The target is ribosomal RNA large subunit methyltransferase H.

Target sequence: MIRLLACGSMKEKWMRDGMHEYAKRIQSYDKLEIIEVPDEKAPENNSEAQNEKVKEKEGQRLLNRIKADEFVILLDLAGKTMDSVELSEEIDALHTQGKSKIDFVIGGSLGVSKDLIARADHRWCLSKNTFPHQLCRIIVLEQIYRAFRILHHEPYHK

Starting minibinder sequence: NVPDNPDDIDWDLYPDDAIAMLDVFLASRRQNAGDRGAYSRLFARFMEEMAKFERRQRRKERRRRQ

Predicted complex (target, then binder):
Amino acid sequence: MIRLLACGSMKEKWMRDGMHEYAKRIQSYDKLEIIEVPDEKAPENNSEAQNEKVKEKEGQRLLNRIKADEFVILLDLAGKTMDSVELSEEIDALHTQGKSKIDFVIGGSLGVSKDLIARADHRWCLSKNTFPHQLCRIIVLEQIYRAFRILHHEPYHK
Amino acid sequence: NVPDNPDDIDWDLYPDDAIAMLDVFLASRRQNAGDRGAYSRLFARFMEEMAKFERRQRRKERRRRQ
């Protein structure tokens, strides 16, 4: 079972449609659940301390949806990069170890809380290049789908 | 195949379909993972093409209602 946990709503229809399409492609390989928690308002004039409190609140909402027996892969720019082959090998290793409940966690636009980092079993830097936080969900789902194609020795062109 | 250089992508070859455009963007991102400049250009062009797509979808929706 794969779960994608994200903070905030997808505002653009094409992003929601893209997210749903890649989620559908994954379901031929494993059960997939997408969980959205509310984001917290963060005005531009917030202090650094106020923004840390926003991250803490958002992190707690995500943590409340995570069970102790789940393996947590946190999307974190401070984490380690992992190519598609490495991701496929990690998913396969987790299944072999009997850890079939895998949570991919994406924090809010301000980043991840200390409590999320402490819970994470793996911190994954998706890319050192910057892109919109909401597009991350689609990219993560595409990488999971690609990892399953690799595990099943299936071509994935274009 | 998606061109190695993201500047060579002919976005007019992909149908008026958000999924096809996403597939092209994601393939080109992966091919250019080590080139930060290529990422910036790819992303800017992709967002421009998605804005055009959204305008086309809004026009189609108004026509159907008439």

All complexes described here are computed models, and the binding outcomes are predictions drawn from them rather than measurements.

## Design 1: p.Asp23Ile and p.Arg36Gln

Asp23, in the binder's first helix, hydrogen-bonds to target Tyr22 and forms a salt bridge with target Arg25. Arg36, in its second helix, only grazes target Lys128 and Asn129.

Set against the starting design, which is the first parent, the double variant has far inferior predicted binding. It yields no reliable pose. Isoleucine can make neither of the aspartate's polar interactions, a plausible cause, although the two substitutions are not separated. Neither is kept.

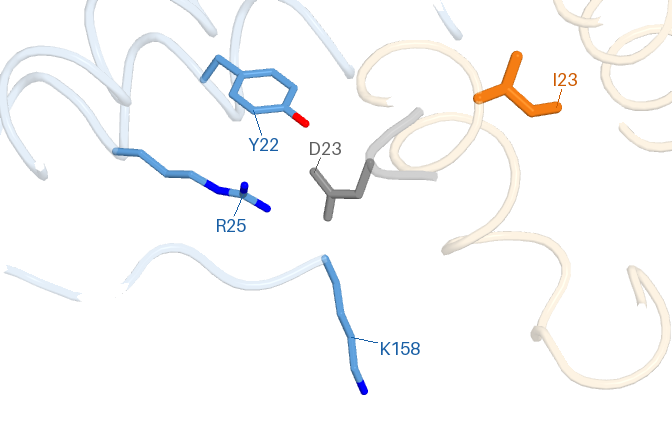
p.Asp23Ile laid onto the parent's pose, with the old side chain in gray, the new one in orange, and target Tyr22, Arg25 and Lys158 in blue. These views use one predicted model apiece and draw its polar contacts as dashes; the text counts only contacts that most of the models share.

## Design 2: p.Ile19Thr and p.Arg36Trp

Binder Ile19, in helix 1, rests against target Glu21, while binder Arg36 lies at the fringe of target Lys128 and Asn129.

With both substitutions, the binder is expected to bind less tightly than the parent. Its placement is too uncertain to assign new contacts, and this design alone cannot apportion the loss. The parent stays.

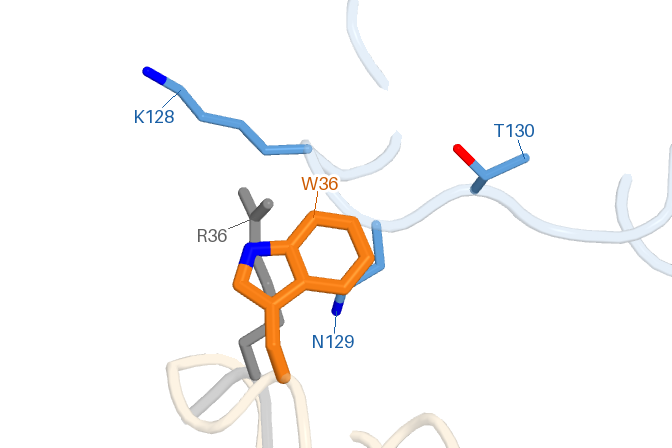
p.Arg36Trp beside target Lys128, Asn129 and Thr130.

## Design 3: p.Ile19Thr

The substitution at binder Ile19, the neighbor of target Glu21, now comes alone.

On this prediction, p.Ile19Thr would make binding weaker, so it is enough to cause a loss without p.Arg36Trp. Again there is no dependable pose. The smaller, more polar threonine may cover the aliphatic part of Glu21 less well. Ile19 is retained.

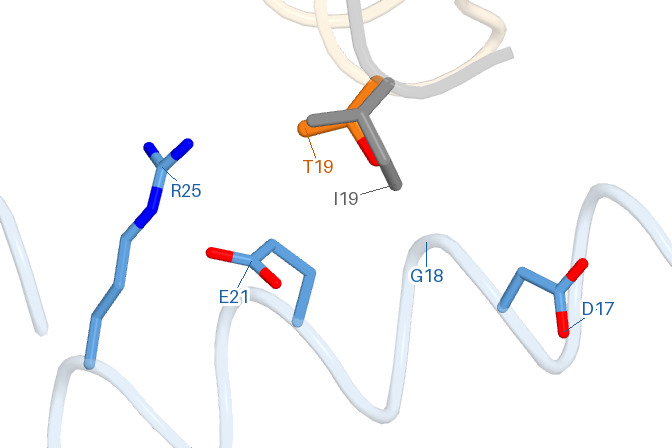
p.Ile19Thr with target Asp17, Gly18, Glu21 and Arg25.

## Design 4: p.Arg30His

Binder Arg30, in helix 1, lies against target Arg146, bringing positive charges close together.

In this model, p.Arg30His appears to leave the binder far better at binding the target. His30 keeps the contact with Arg146 and adds a hydrogen bond to target His157. Elsewhere, binder Ile19 reaches target Asp17, and binder Phe43 reaches target Phe131. A mostly neutral histidine probably relieves the repulsion while supplying a polar partner. This design becomes the parent.

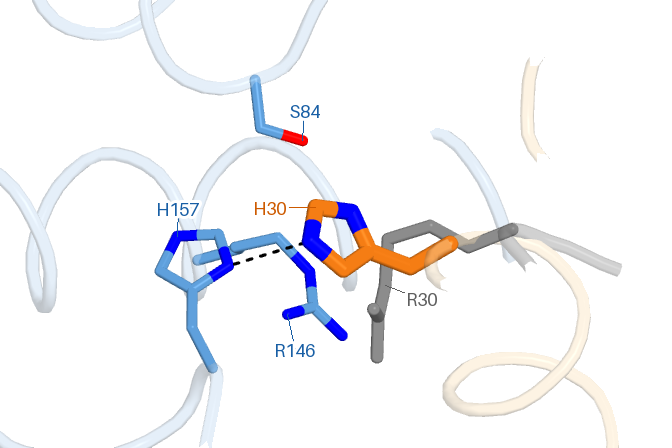
p.Arg30His with target Ser84, Arg146 and His157.

## Design 5: p.Ala18Ser

Binder Ala18, in helix 1, makes only glancing contact with target Trp14.

The mutant's predicted target binding is enhanced. Ser18 is just as marginal to Trp14. Binder Leu22 trades target Trp14 for target Gly18 and Tyr22, and binder Phe43 loses target Phe131. These contacts do not clearly explain the gain. The substitution is carried forward.

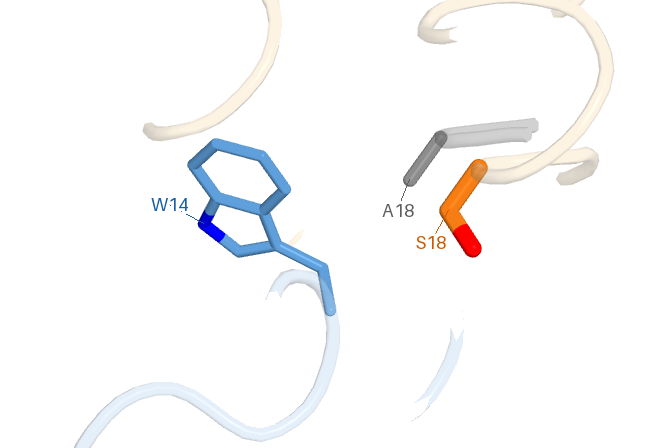
p.Ala18Ser next to target Trp14.

## Design 6: p.Ala33Thr

Ala33, in the loop between the binder's helices, makes a backbone hydrogen bond to target Asn129.

Relative to the parent, p.Ala33Thr weakens the modeled association. Thr33 holds no consistent contact with the target. Its beta-branched side chain may disfavor the loop conformation that presents the backbone to Asn129. Ala33 stays.

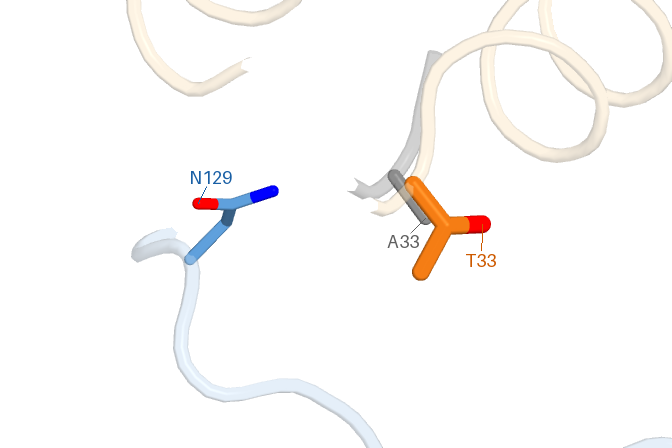
p.Ala33Thr near target Asn129.

## Design 7: p.Tyr39Val

Binder Tyr39, in helix 2, sits against target Asn129 and Thr130 and hydrogen-bonds to the Thr130 backbone.

When the variant is set against the parent, its computed binding is superior. Val39 gives up Thr130, keeps Asn129 and meets target Phe131. Binder Arg29 also reaches Phe131, while binder Arg36 settles against target Lys128 and makes a backbone hydrogen bond to Asn129. A compact hydrophobic side chain may let this target loop fit more closely, outweighing the lost hydrogen bond. This design is the new parent.

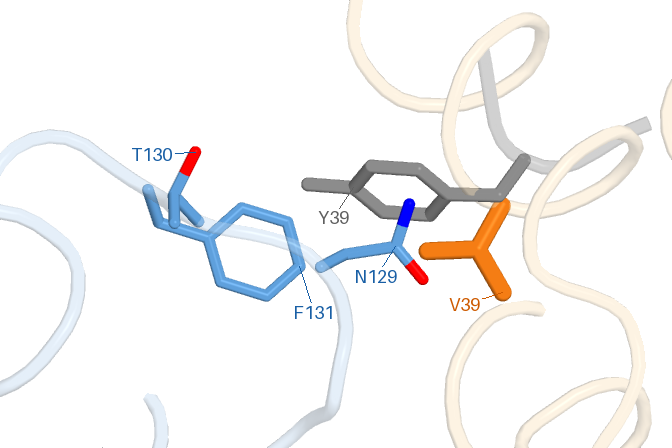
p.Tyr39Val with target Asn129, Thr130 and Phe131.

## Design 8: p.Ser18Tyr

Binder Ser18 sits at the edge of the interface, scarcely reaching target Trp14.

With p.Ser18Tyr, the binder is expected to bind much less tightly. Tyr18 lies against target Asp17 and hydrogen-bonds to it, but binder Ile19 loses its own contact with Asp17. Since alanine and serine both fare better, the ring is probably too bulky here and makes its contacts at a neighbor's expense. Ser18 is retained.

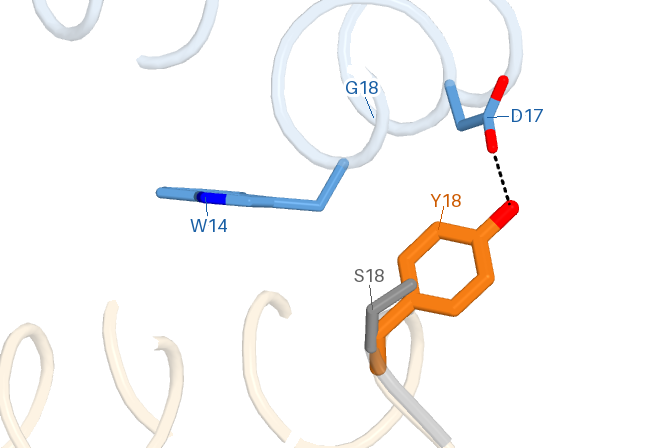
p.Ser18Tyr with target Trp14, Asp17 and Gly18.

## Design 9: p.Val39Ser and p.Phe43Tyr

Both positions are in binder helix 2. In the parent, Val39 touches target Asn129 and Phe131, and Phe43 touches target Phe131, Pro132 and Leu135.

On this prediction, the pair would make binding far weaker. The pose shifts, Ser39 has no stable target contact, and Tyr43 keeps only Phe131. Binder Arg36 loses its hold on target Lys128 and Asn129. Each substitution brings a hydroxyl to a largely nonpolar patch, so either or both could be responsible. The parent is unchanged.

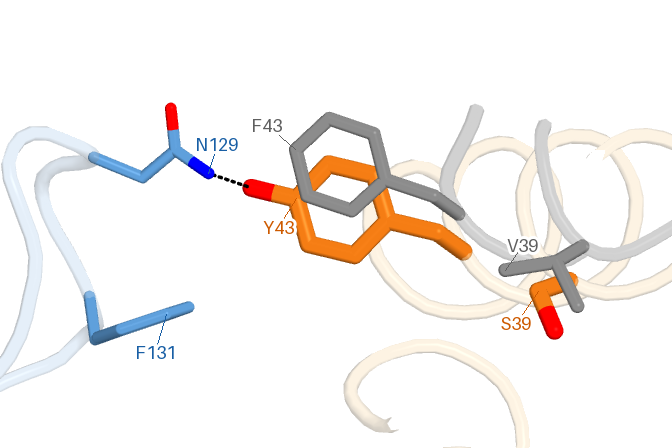
p.Phe43Tyr and p.Val39Ser near target Asn129 and Phe131, with the parent laid onto the new pose.

## Design 10: p.Arg29Val and p.Phe46Gln

Binder Arg29, in helix 1, lies across target Phe131 and Ile139. Binder Phe46, in helix 2, leans on target Trp14.

In this model, the substitutions appear to leave the binder much worse at binding. Val29 keeps Phe131 but loses Ile139, and Gln46 still touches Trp14. Binder Ile19, Arg36 and Phe43 lose target Asp17, Lys128 and Phe131, respectively. Valine may lack the reach of arginine's aliphatic stem, and glutamine may be a poor partner for an indole ring, but their effects cannot be separated. Neither is kept.

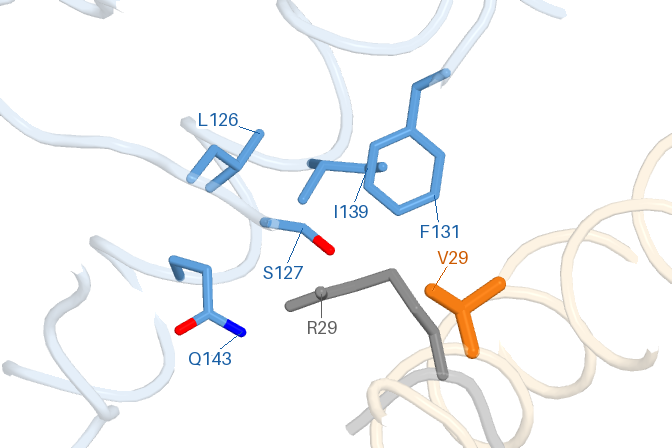
p.Arg29Val with target Leu126, Ser127, Phe131, Ile139 and Gln143.

## Design 11: p.Ser40Leu

Binder Ser40, in helix 2, only brushes target Asn129.

The mutant's predicted target binding is greatly diminished, and the model cannot place it with confidence. So faint an original contact does not explain the loss, though there may be too little room for leucine beside the target loop. Ser40 stays.

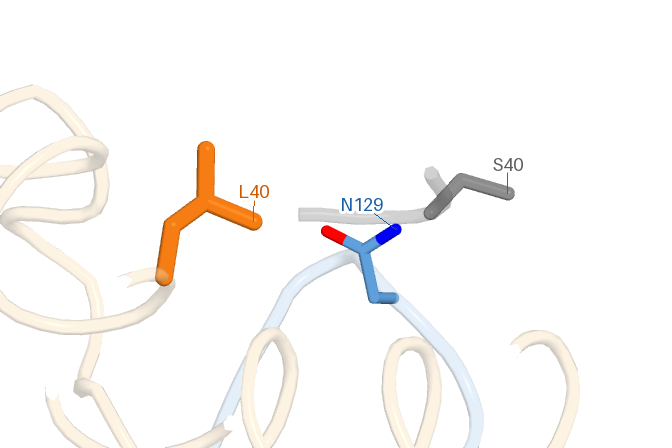
p.Ser40Leu laid onto the parent's pose, beside target Asn129.

## Design 12: p.Phe25Ile

Binder Phe25, in helix 1, packs against target Leu135.

Relative to the parent, p.Phe25Ile sharply weakens the modeled association. No trustworthy pose emerges. Both side chains are hydrophobic, which suggests that the ring's shape or reach matters, either for meeting Leu135 or for the binder's own fold. Phe25 is retained.

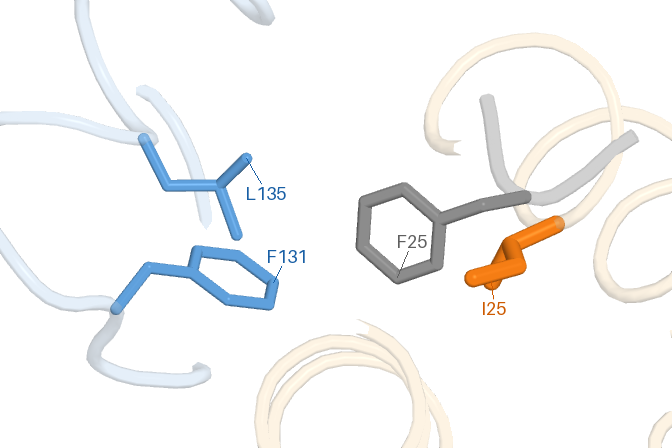
p.Phe25Ile laid onto the parent's pose, with target Phe131 and Leu135.

## Design 13: p.His30Asp and p.Phe43Leu

In the current parent, binder His30 rests on target Arg146 without its earlier hydrogen bond. Binder Phe43 contacts target Phe131, Pro132 and Leu135.

Set against the parent, this variant shows superior predicted binding. Asp30 stays against Arg146, forms a salt bridge with it, and hydrogen-bonds to target Ser84, Gln143 and His157. Leu43 keeps Phe131 and Pro132, while binder Phe46 picks up Leu135. Binder Phe25 gains Phe131, and binder Leu22 leaves target Gly18 and regains target Trp14.

Charge complementarity would fit the progression from arginine through histidine to aspartate at position 30. Without a single-substitution variant, however, the gain belongs to the pair. Both are carried forward.

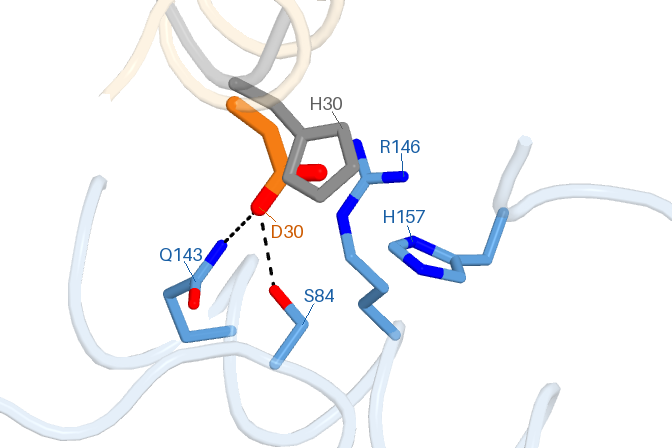
p.His30Asp with target Ser84, Gln143, Arg146 and His157.

## Design 14: p.Gln31Asp and p.Phe46Leu

Binder Gln31, in helix 1, is barely within reach of target Lys158. Binder Phe46 now spans target Trp14 and Leu135.

With these substitutions, the binder is expected to bind far less tightly. Its pose is unresolved. Leucine may be too small to span the same surface, but both designs that replace Phe46 carry another substitution, so the need for its ring remains an inference. The parent stays.

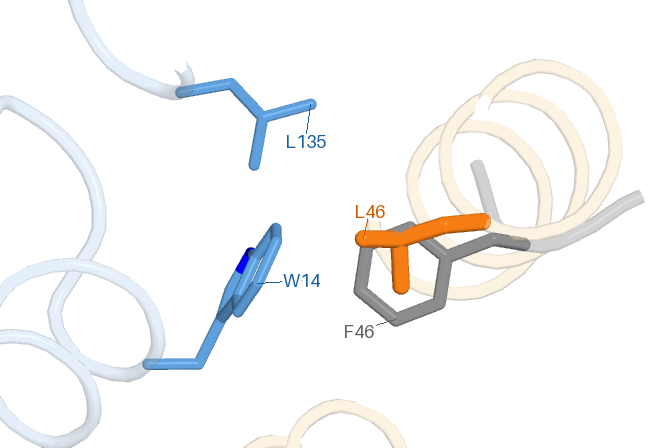
p.Phe46Leu with target Trp14 and Leu135.

## Design 15: p.Leu26Lys

Binder Leu26, in helix 1, nestles among target Tyr22, Ile139 and Glu142.

On this prediction, p.Leu26Lys would make binding much weaker. The model settles on no convincing pose. Although Glu142 offers an opposite charge, burying lysine beside Tyr22 and Ile139 probably costs more than a salt bridge could repay. Leu26 is retained.

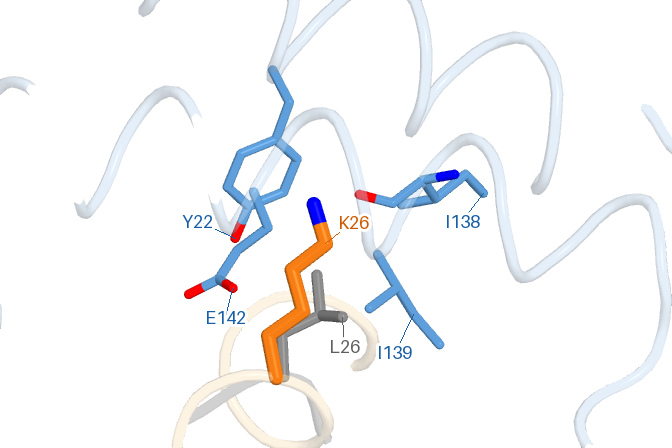
p.Leu26Lys laid onto the parent's pose, with target Tyr22, Ile138, Ile139 and Glu142.

## Design 16: p.Met50Trp

Binder Met50, in helix 2, lies against target Trp14.

In this model, p.Met50Trp appears to leave the binder far worse at binding. The complex is too uncertain to show new contacts. Flexible methionine can mold itself to Trp14, whereas a large, rigid indole may not fit. The substitution is not kept.

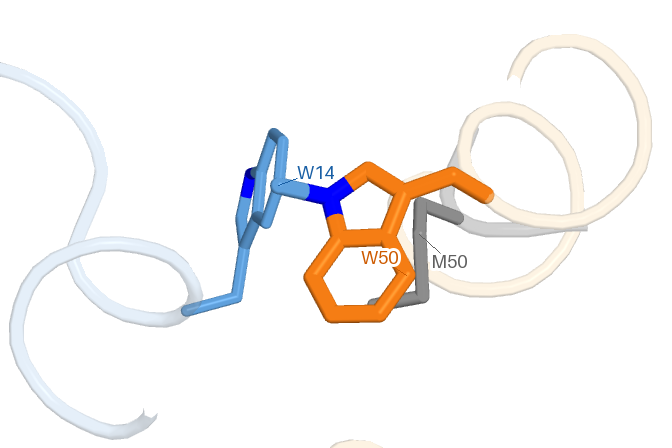
p.Met50Trp beside target Trp14.

## The best design

Design 13 is the best overall, with a confidently modeled interface and far better predicted binding than the start. Relative to the starting sequence, it carries p.Ala18Ser, p.Arg30Asp, p.Tyr39Val and p.Phe43Leu.

Final sequence: NVPDNPDDIDWDLYPDDSIAMLDVFLASRDQNAGDRGAVSRLLARFMEEMAKFERRQRRKERRRRQ

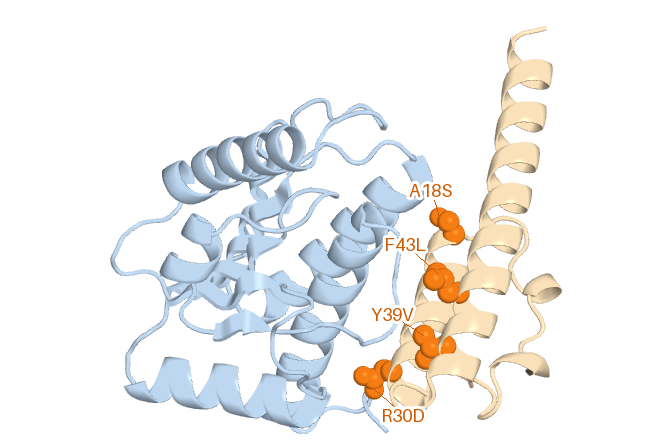
The whole final complex, with the target in pale blue, the binder in pale orange, and the side chains that differ from the start as orange spheres.

## What this target wants from a binder

The predictions favor a closely fitted hydrophobic center. On binder helix 1, Phe25, Leu26 and the long Arg29 side chain together cover target Phe131, Leu135 and Ile139, while Ile19 lies on target Asp17 and Glu21. Binder Leu22, Phe46, Met47, Met50 and Glu54 gather around target Trp14. Along the target loop from Lys128 to Pro132, the favored design places compact nonpolar residues at binder positions 39 and 43, supported by Arg36.

Around that center, the models favor acidic side chains facing the target's arginines: binder Asp23 at target Arg25 and Tyr22, and binder Asp30 at target Arg146 and its polar neighbors. The evidence for both aspartates comes from paired substitutions. Small residues are preferred at binder positions 18, 33 and 40.

The predictions disfavor positive charge at binder positions 26 and 30, bulky replacements at 18, 40 and 50, threonine at 19 or 33, and isoleucine in place of the ring at 25. Less certainly, they also argue against polar replacements at 39 and 43, shortening Arg29, and giving up the aromatic ring at 46.